Designing a minibinder against esterase YqiA

The surface this binder covers on the bacterial esterase YqiA consists of an exposed strand, a neighbouring helix and the loops around them. The binder, an 87-residue miniprotein, lays its first strand alongside the target's strand and rests its first helix against the target's helix.

Target sequence: MLLYIHGFNSSPFSDKAVITARYMAEYHPSLTFHQPQLPNTPKAAMALLQSYVEAAQQANEPLNYIGSSLGGYFASYLAERYGGRAVLVNPAVKPFELFDEFMGPQFNPYTQEHYQVLPEHKREVAEFNTPVIRNPERFLVLLQTGDEVLDYREALHKYHHCQLRIESGGDHSFVGYERYLQTVSQFLHLP

Starting binder: MIYLWITFNKEELEEAREVYKEAYEEEEDEDLREEVQKMIQVLSRIIKNGGDIEPPEGATLEADDDEDEDEDGERRRRYIIIARALR

Predicted complex (target, then binder):
């Protein structure tokens, strides 16, 4: 099983999510692949993600994750708690520190939803923190130093014992992400 | 084991090395501290050699000879740095 986890105000219809789905359908057609639209609150989003992981465990399927930005933060929690292998793409490290910046009215351009980010959501997201990575062998971390949203040095600091691929330049969307899909599938040992 | 693949310029090499120095000071596990120290040594050698790569003892280095030009006209070297802890 592979679970693709999109970021904040994003969707399975984002460019990275779409190209991931196409690659998996073409090169890994027997793979159980999920890319759910996440609910707007961290608690509800994690509850949905956990439902996929627990179903795969009941089916004795290997656990695999790809997480982008905030989705990377969630992927680290899942991999540390349930096991499996995770690929993190420009992951958020301390998203609860950024929640004050995003407090109040929000709009997801993919779902066309208007919603609120409230102080309790900052506390919810903080509950999924993994300040020390105890199983660094489970992680492949892809970083671009030109990320204008997140400081790549925070991810480097958190994941320095993990396998890293760091490119000079690029941006938060991870320019040229498709170049890594073969590396991703090999790291995850996809069928 | 520490695996690192970087394409970067000298300034980014120095930034990455500072991150590893901070991690070294915070790390209490002796084996993990040694791994961090090895990465600091690898980055220091690359910086000292002006971006030329010579593999340090116990490390495997791969370099991408395709260089990109940044905004300042400075050529960027691509490096694949793979370091293994000694068994």

All structures here are computed models, and all binding outcomes are predictions drawn from them, with nothing measured. Each round mutates the parent sequence, meaning the best binder so far.

1. Problem: How does a variant with I6L, T7Y, E15Q and R17K stack up against the parent sequence? Solution: It falls behind in predicted binding and is set aside. On the binder's first strand, T7 forms backbone hydrogen bonds with target I166 and S168, whereas Y7 only leans on target E167. Elsewhere little changes: position 6 still grazes target I166, Q15 keeps the hydrogen bond to target Y152, and position 17 has no stable contact. Lost strand pairing is the likely cost, though no mutation is tested alone.

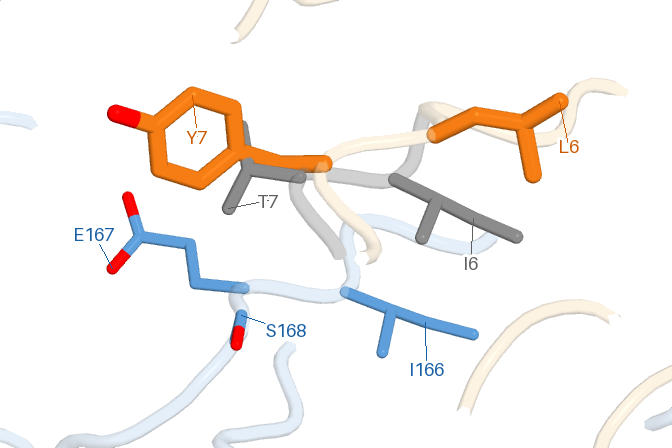
Binder mutations T7Y and I6L near target I166, E167 and S168, with old side chains in gray, new ones in orange and target residues in blue. Dashes in these pictures mark polar contacts in a single prediction; only those that persist from model to model count as bonds in the text.

2. Problem: Does E27L give better affinity than the parent sequence has? Solution: No, predicted affinity is poorer, so E27 stays. This binder loop residue brushes target H161 as glutamate and target H160 as leucine. Such faint contacts do not explain the decline.

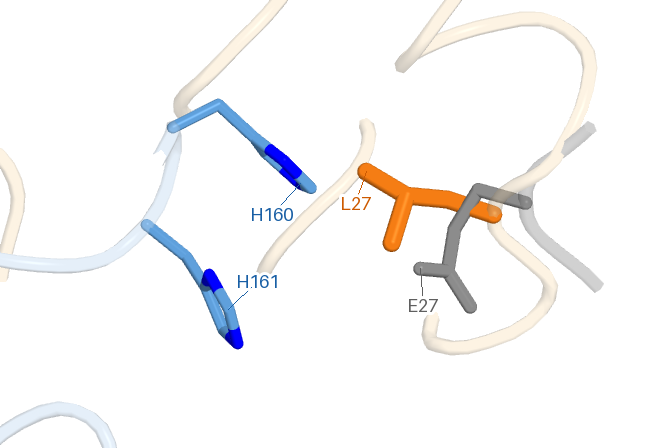
Binder mutation E27L beside target H160 and H161.

3. Problem: If the A16L variant were made, would it lose grip on the target? Solution: Yes, its grip is expected to loosen, and alanine is kept. In the binder's first helix, A16 lightly touches target Y152 and L156. Leucine presses against target Y152 and I166, but two backbone hydrogen bonds disappear, from binder W5 to target L164 and from binder T7 to target I166. The extra bulk may wedge the paired strands apart.

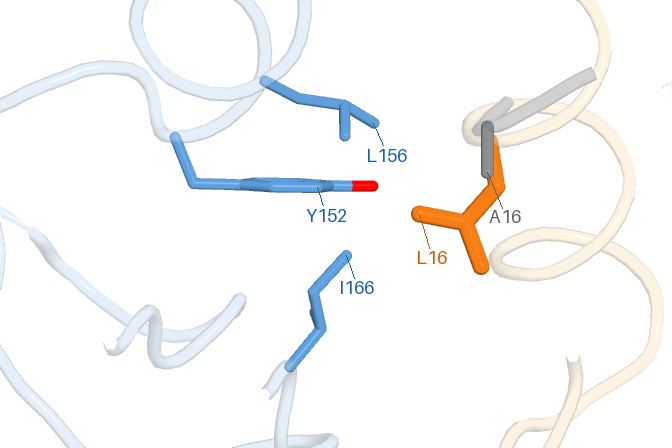
Binder mutation A16L among target Y152, L156 and I166.

4. Problem: What happens to binding if I6Y is introduced? Solution: Predicted binding stays about the same, and the parent sequence is retained. Isoleucine and tyrosine both merely skim target I166 from the binder's first strand, so the larger ring seems to find nothing more to hold.

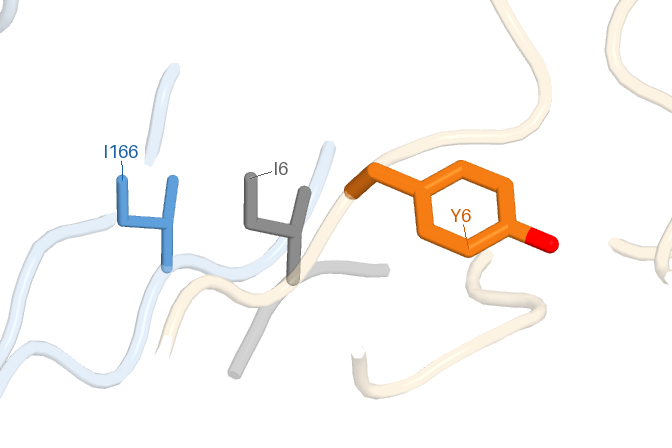
Binder mutation I6Y next to target I166.

5. Problem: How does V36H compare with the parent sequence on binding? Solution: It is predicted to be far behind and is dropped. V36, in the binder's second helix, has only glancing contact with target H160 and H161, yet with histidine the binder cannot be placed reliably on the target. A larger, polar ring might disturb the binder's own packing, but the contacts leave the cause open.

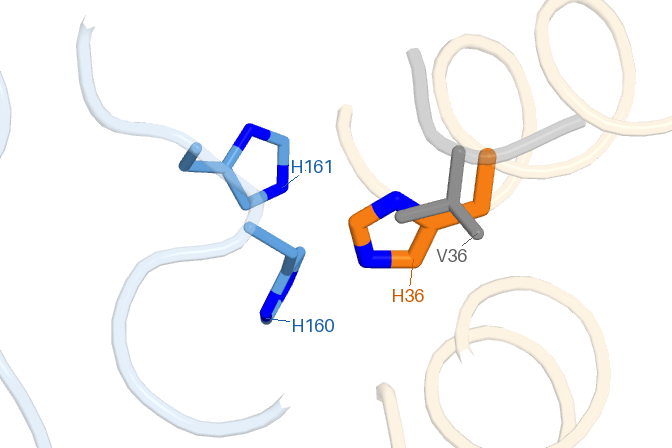
Binder mutation V36H near target H160 and H161.

6. Problem: Does L4F improve on the affinity of the parent sequence? Solution: No, computed affinity is about equal, so leucine remains. From the binder's first strand, L4 nestles against target L164 and I166. Phenylalanine keeps both and reaches target L156, while binder E22 gains contact with target H157. This hydrophobic patch apparently accepts a ring without rewarding it.

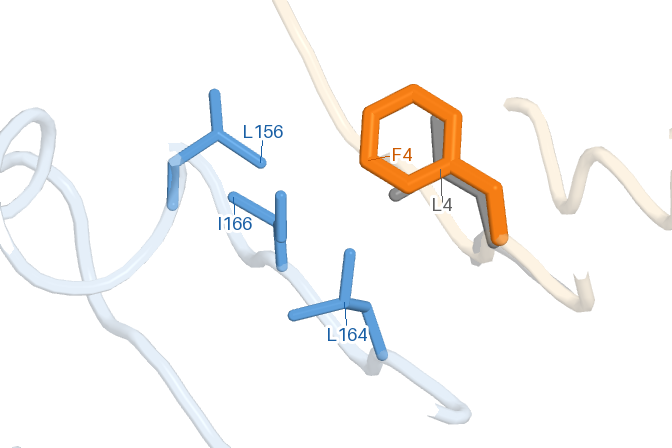
Binder mutation L4F with target L156, L164 and I166.

7. Problem: Would a variant carrying T7Q, V19G, Y20N and E26L lose grip on the target? Solution: Yes, its modelled grip loosens greatly, and it is discarded. In the parent, T7 pairs with the target's backbone. Along the binder's first helix, V19 rests on target R153, L156 and H157, Y20 covers target L156 and H160, and E26 hydrogen-bonds to target H157. The variant has no dependable bound arrangement. Stripping nonpolar bulk from the helix plausibly contributes, but the four effects cannot be separated.

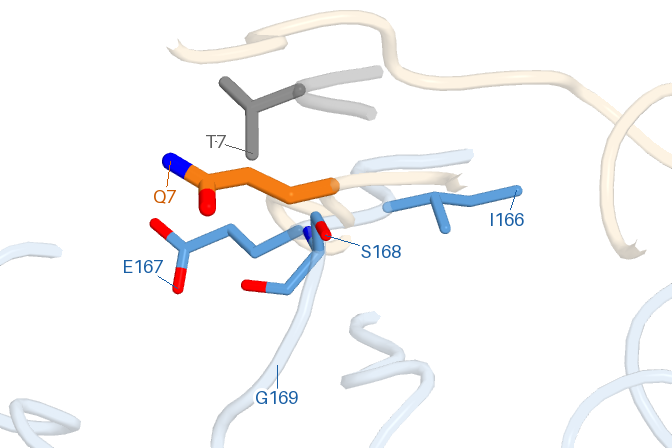
Binder mutation T7Q, overlaid on the parent's pose, near target I166, E167, S168 and G169.

8. Problem: Suppose L4R is introduced: what happens to binding? Solution: Predicted binding increases, and this variant becomes the parent sequence. Leucine lies against target L164 and I166, while arginine keeps the L164 contact and hydrogen-bonds to the backbone of target H160. Its long stem can pack like a hydrophobic residue while its tip reaches a polar partner, which may explain the gain. Binder T7 also adds a hydrogen bond to target I166, binder F8 meets target T145, and binder I2 replaces Y3 against target Q163.

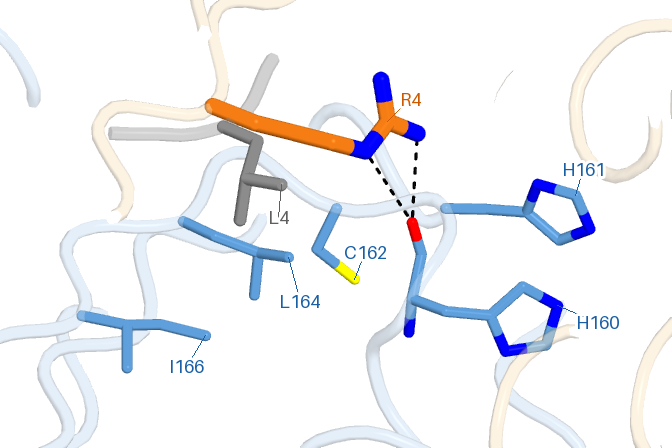
Binder mutation L4R with target H160, H161, C162, L164 and I166.

9. Problem: Where does W5D stand against the parent sequence on binding? Solution: It is predicted to be ahead and is carried forward alongside L4R. Both residues at this first-strand position pair through the backbone with target L164 and I166 and lie against target R165. A negative side chain probably suits that positive arginine better, although this model shows no salt bridge. Among other adjustments, binder R76 gains a hydrogen bond to the backbone of target S168 as binder T7 loses one.

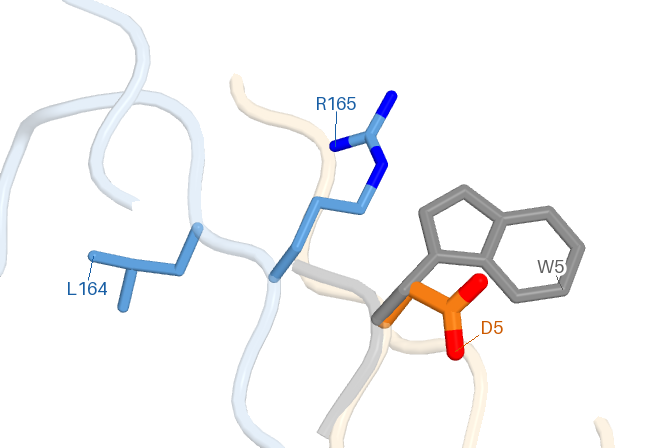
Binder mutation W5D beside target L164 and R165.

10. Problem: Do F8Y, E15M, A16L and L32Q together give better affinity? Solution: No, predicted affinity is much poorer, and the parent sequence stands. In the parent, F8 sits against target T145 and I166, E15 hydrogen-bonds to target Y152, and L32 contacts target H161. No trustworthy complex emerges for the variant. Methionine is a poor substitute for a hydrogen-bonding glutamate, and A16L was unfavorable alone in round 3, so several mutations may share the blame.

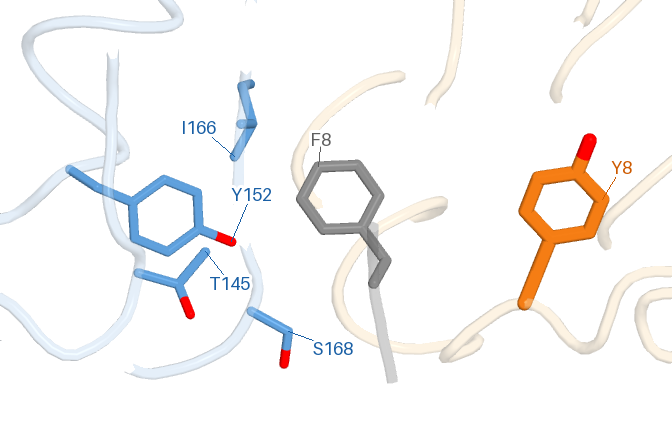
Binder mutation F8Y, overlaid on the parent's pose, near target T145, Y152, I166 and S168.

11. Problem: If T7P, E15D, A23I and V42L were combined, would the binder lose grip? Solution: Yes, a far looser grip is predicted, so none is kept. P7 loses the backbone bonds to target I166 and S168, and the shorter D15 scarcely reaches target Y152. I23 adds target H157 to alanine's contact with H160, while position 42 stays out of the interface. The whole binder shifts, and its Y3 unpairs from target L164. Proline, which has no backbone amide hydrogen to donate, is a natural but unproven suspect.

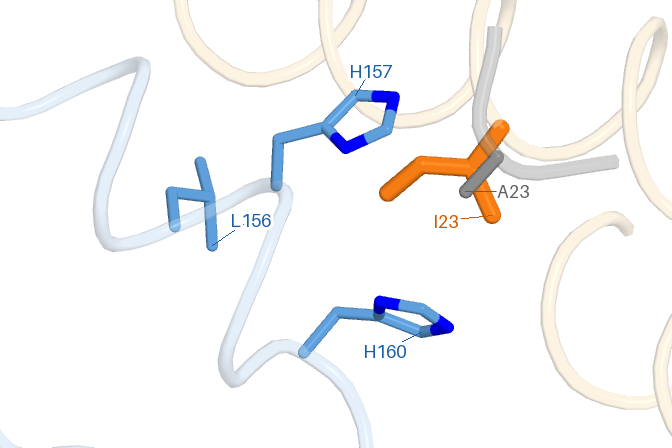
Binder mutation A23I with target L156, H157 and H160.

12. Problem: What does introducing D5Y do to binding? Solution: Computed binding decreases, so aspartate stays. Tyrosine preserves the backbone bonds to target L164 and I166 and the contact with target R165, but binder Y3 leaves that arginine and binder R76 loses its hydrogen bond to target S168. Together with round 9, this suggests that a small acidic residue suits the position better than an aromatic one.

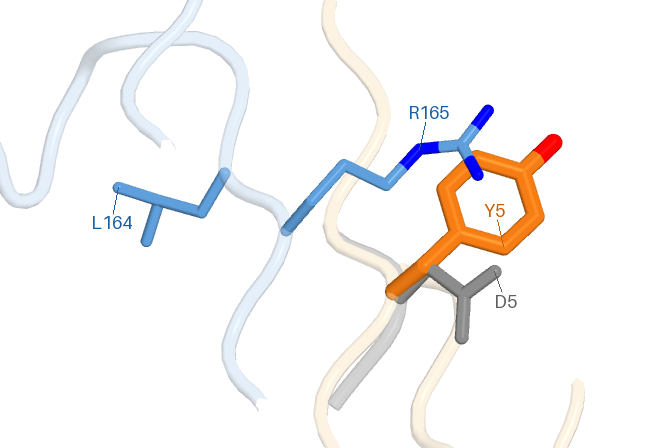
Binder mutation D5Y beside target L164 and R165.

13. Problem: How does a variant with I2L, D5N, E27R and E35L stack up against the parent sequence? Solution: It trails far behind in predicted binding and is rejected. L2 gives up isoleucine's contacts with target H161 and C162. N5 keeps its backbone bond to target I166 but loses L164 and R165. In the binder's second helix, L35 cannot make glutamate's hydrogen bond to target H161, and in the loop R27 only grazes target V132 and H160. Binder Y3 also unpairs from target L164, so the combination seems to peel away the start of the strand.

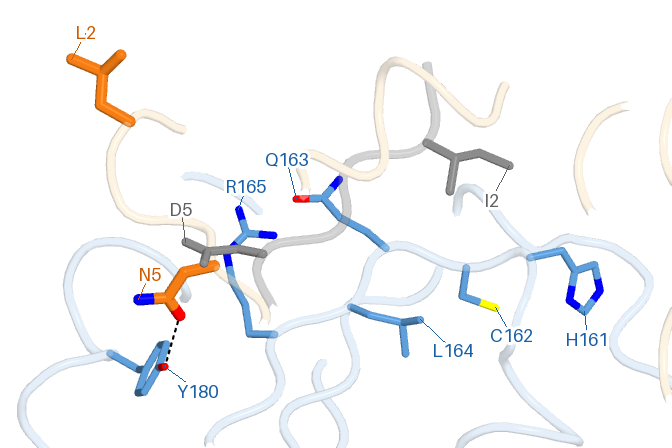
Binder mutations D5N and I2L near target H161 through R165 and Y180.

14. Problem: Do Y3R, R4L, F8A and A23V give better affinity than the parent sequence has? Solution: Yes, predicted affinity is better, and this is the new parent sequence. R3 and A8 make only faint contact where the aromatic rings used to pack. L4 trades the hydrogen bond to target H160 for renewed contact with I166, and V23 spans target H157 and H160, where alanine met only H160. Binder D5 now forms a salt bridge with target R165, and binder T7 hydrogen-bonds to the same arginine. These gains may outweigh the losses, which include binder Y20 and L32 leaving target H160 and H161, but no single mutation can be credited.

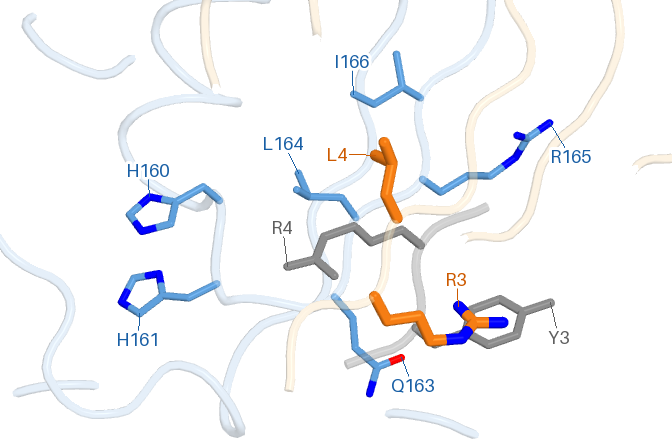
Binder mutations Y3R and R4L near target H160, H161 and Q163 through I166.

15. Problem: Would D5A, I6Y, E15L and V23Y together cost the binder its grip? Solution: Yes, its grip is expected to loosen sharply, and the parent sequence is unchanged. The variant finds no convincing placement, so any explanation rests on the parent. A5 cannot form the salt bridge with target R165, nor L15 the hydrogen bond to target Y152. The tyrosines may also crowd sites where binder I6 already meets target I166 and binder V23 meets target H157 and H160.

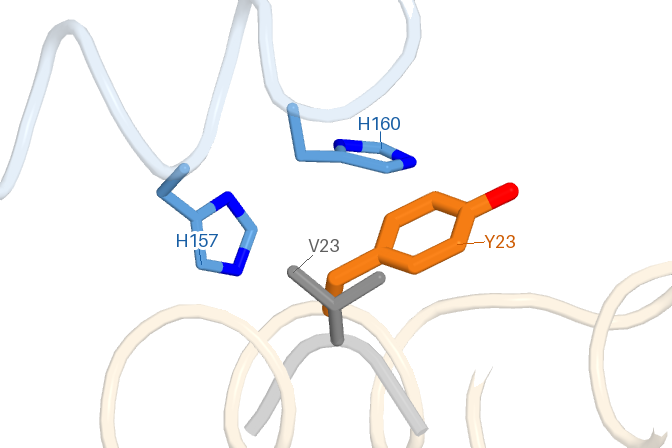
Binder mutation V23Y, overlaid on the parent's pose, near target H157 and H160.

The best design overall comes from round 14. It differs from the start by Y3R, W5D, F8A and A23V, has a confidently modelled interface, and is predicted to bind far better than the starting binder.

Final binder: MIRLDITANKEELEEAREVYKEVYEEEEDEDLREEVQKMIQVLSRIIKNGGDIEPPEGATLEADDDEDEDEDGERRRRYIIIARALR

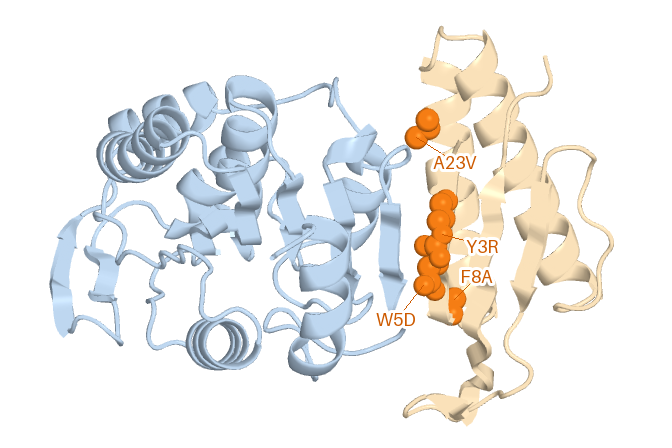
The whole final complex, with the target in pale blue, the binder in pale orange and side chains that differ from the start as orange spheres.

What does this target want from a binder? The predictions favor a strand whose backbone at positions 5 and 7 pairs with target L164, I166 and S168. Aspartate at 5 and threonine at 7 then engage target R165. Binder position 4 needs to cover target L164, which leucine, phenylalanine and arginine all do. Arginine does best as a single mutation, although the best design carries leucine.

Along the binder's first helix, the favored design uses glutamates for hydrogen bonds: E12 to target T145 and S168, E15 to target Y152, and E26 to target H157. Between them, binder V19, Y20 and V23 supply nonpolar surface against target R153, L156, H157 and H160.

The predictions disfavor aromatic residues at binder position 5, leucine at 16 or 27, and histidine at 36. Replacing T7 or E15 also looks risky, though that evidence comes only from combined mutations. Above all, they argue against gaining side-chain contact at the expense of backbone pairing at positions 5 and 7.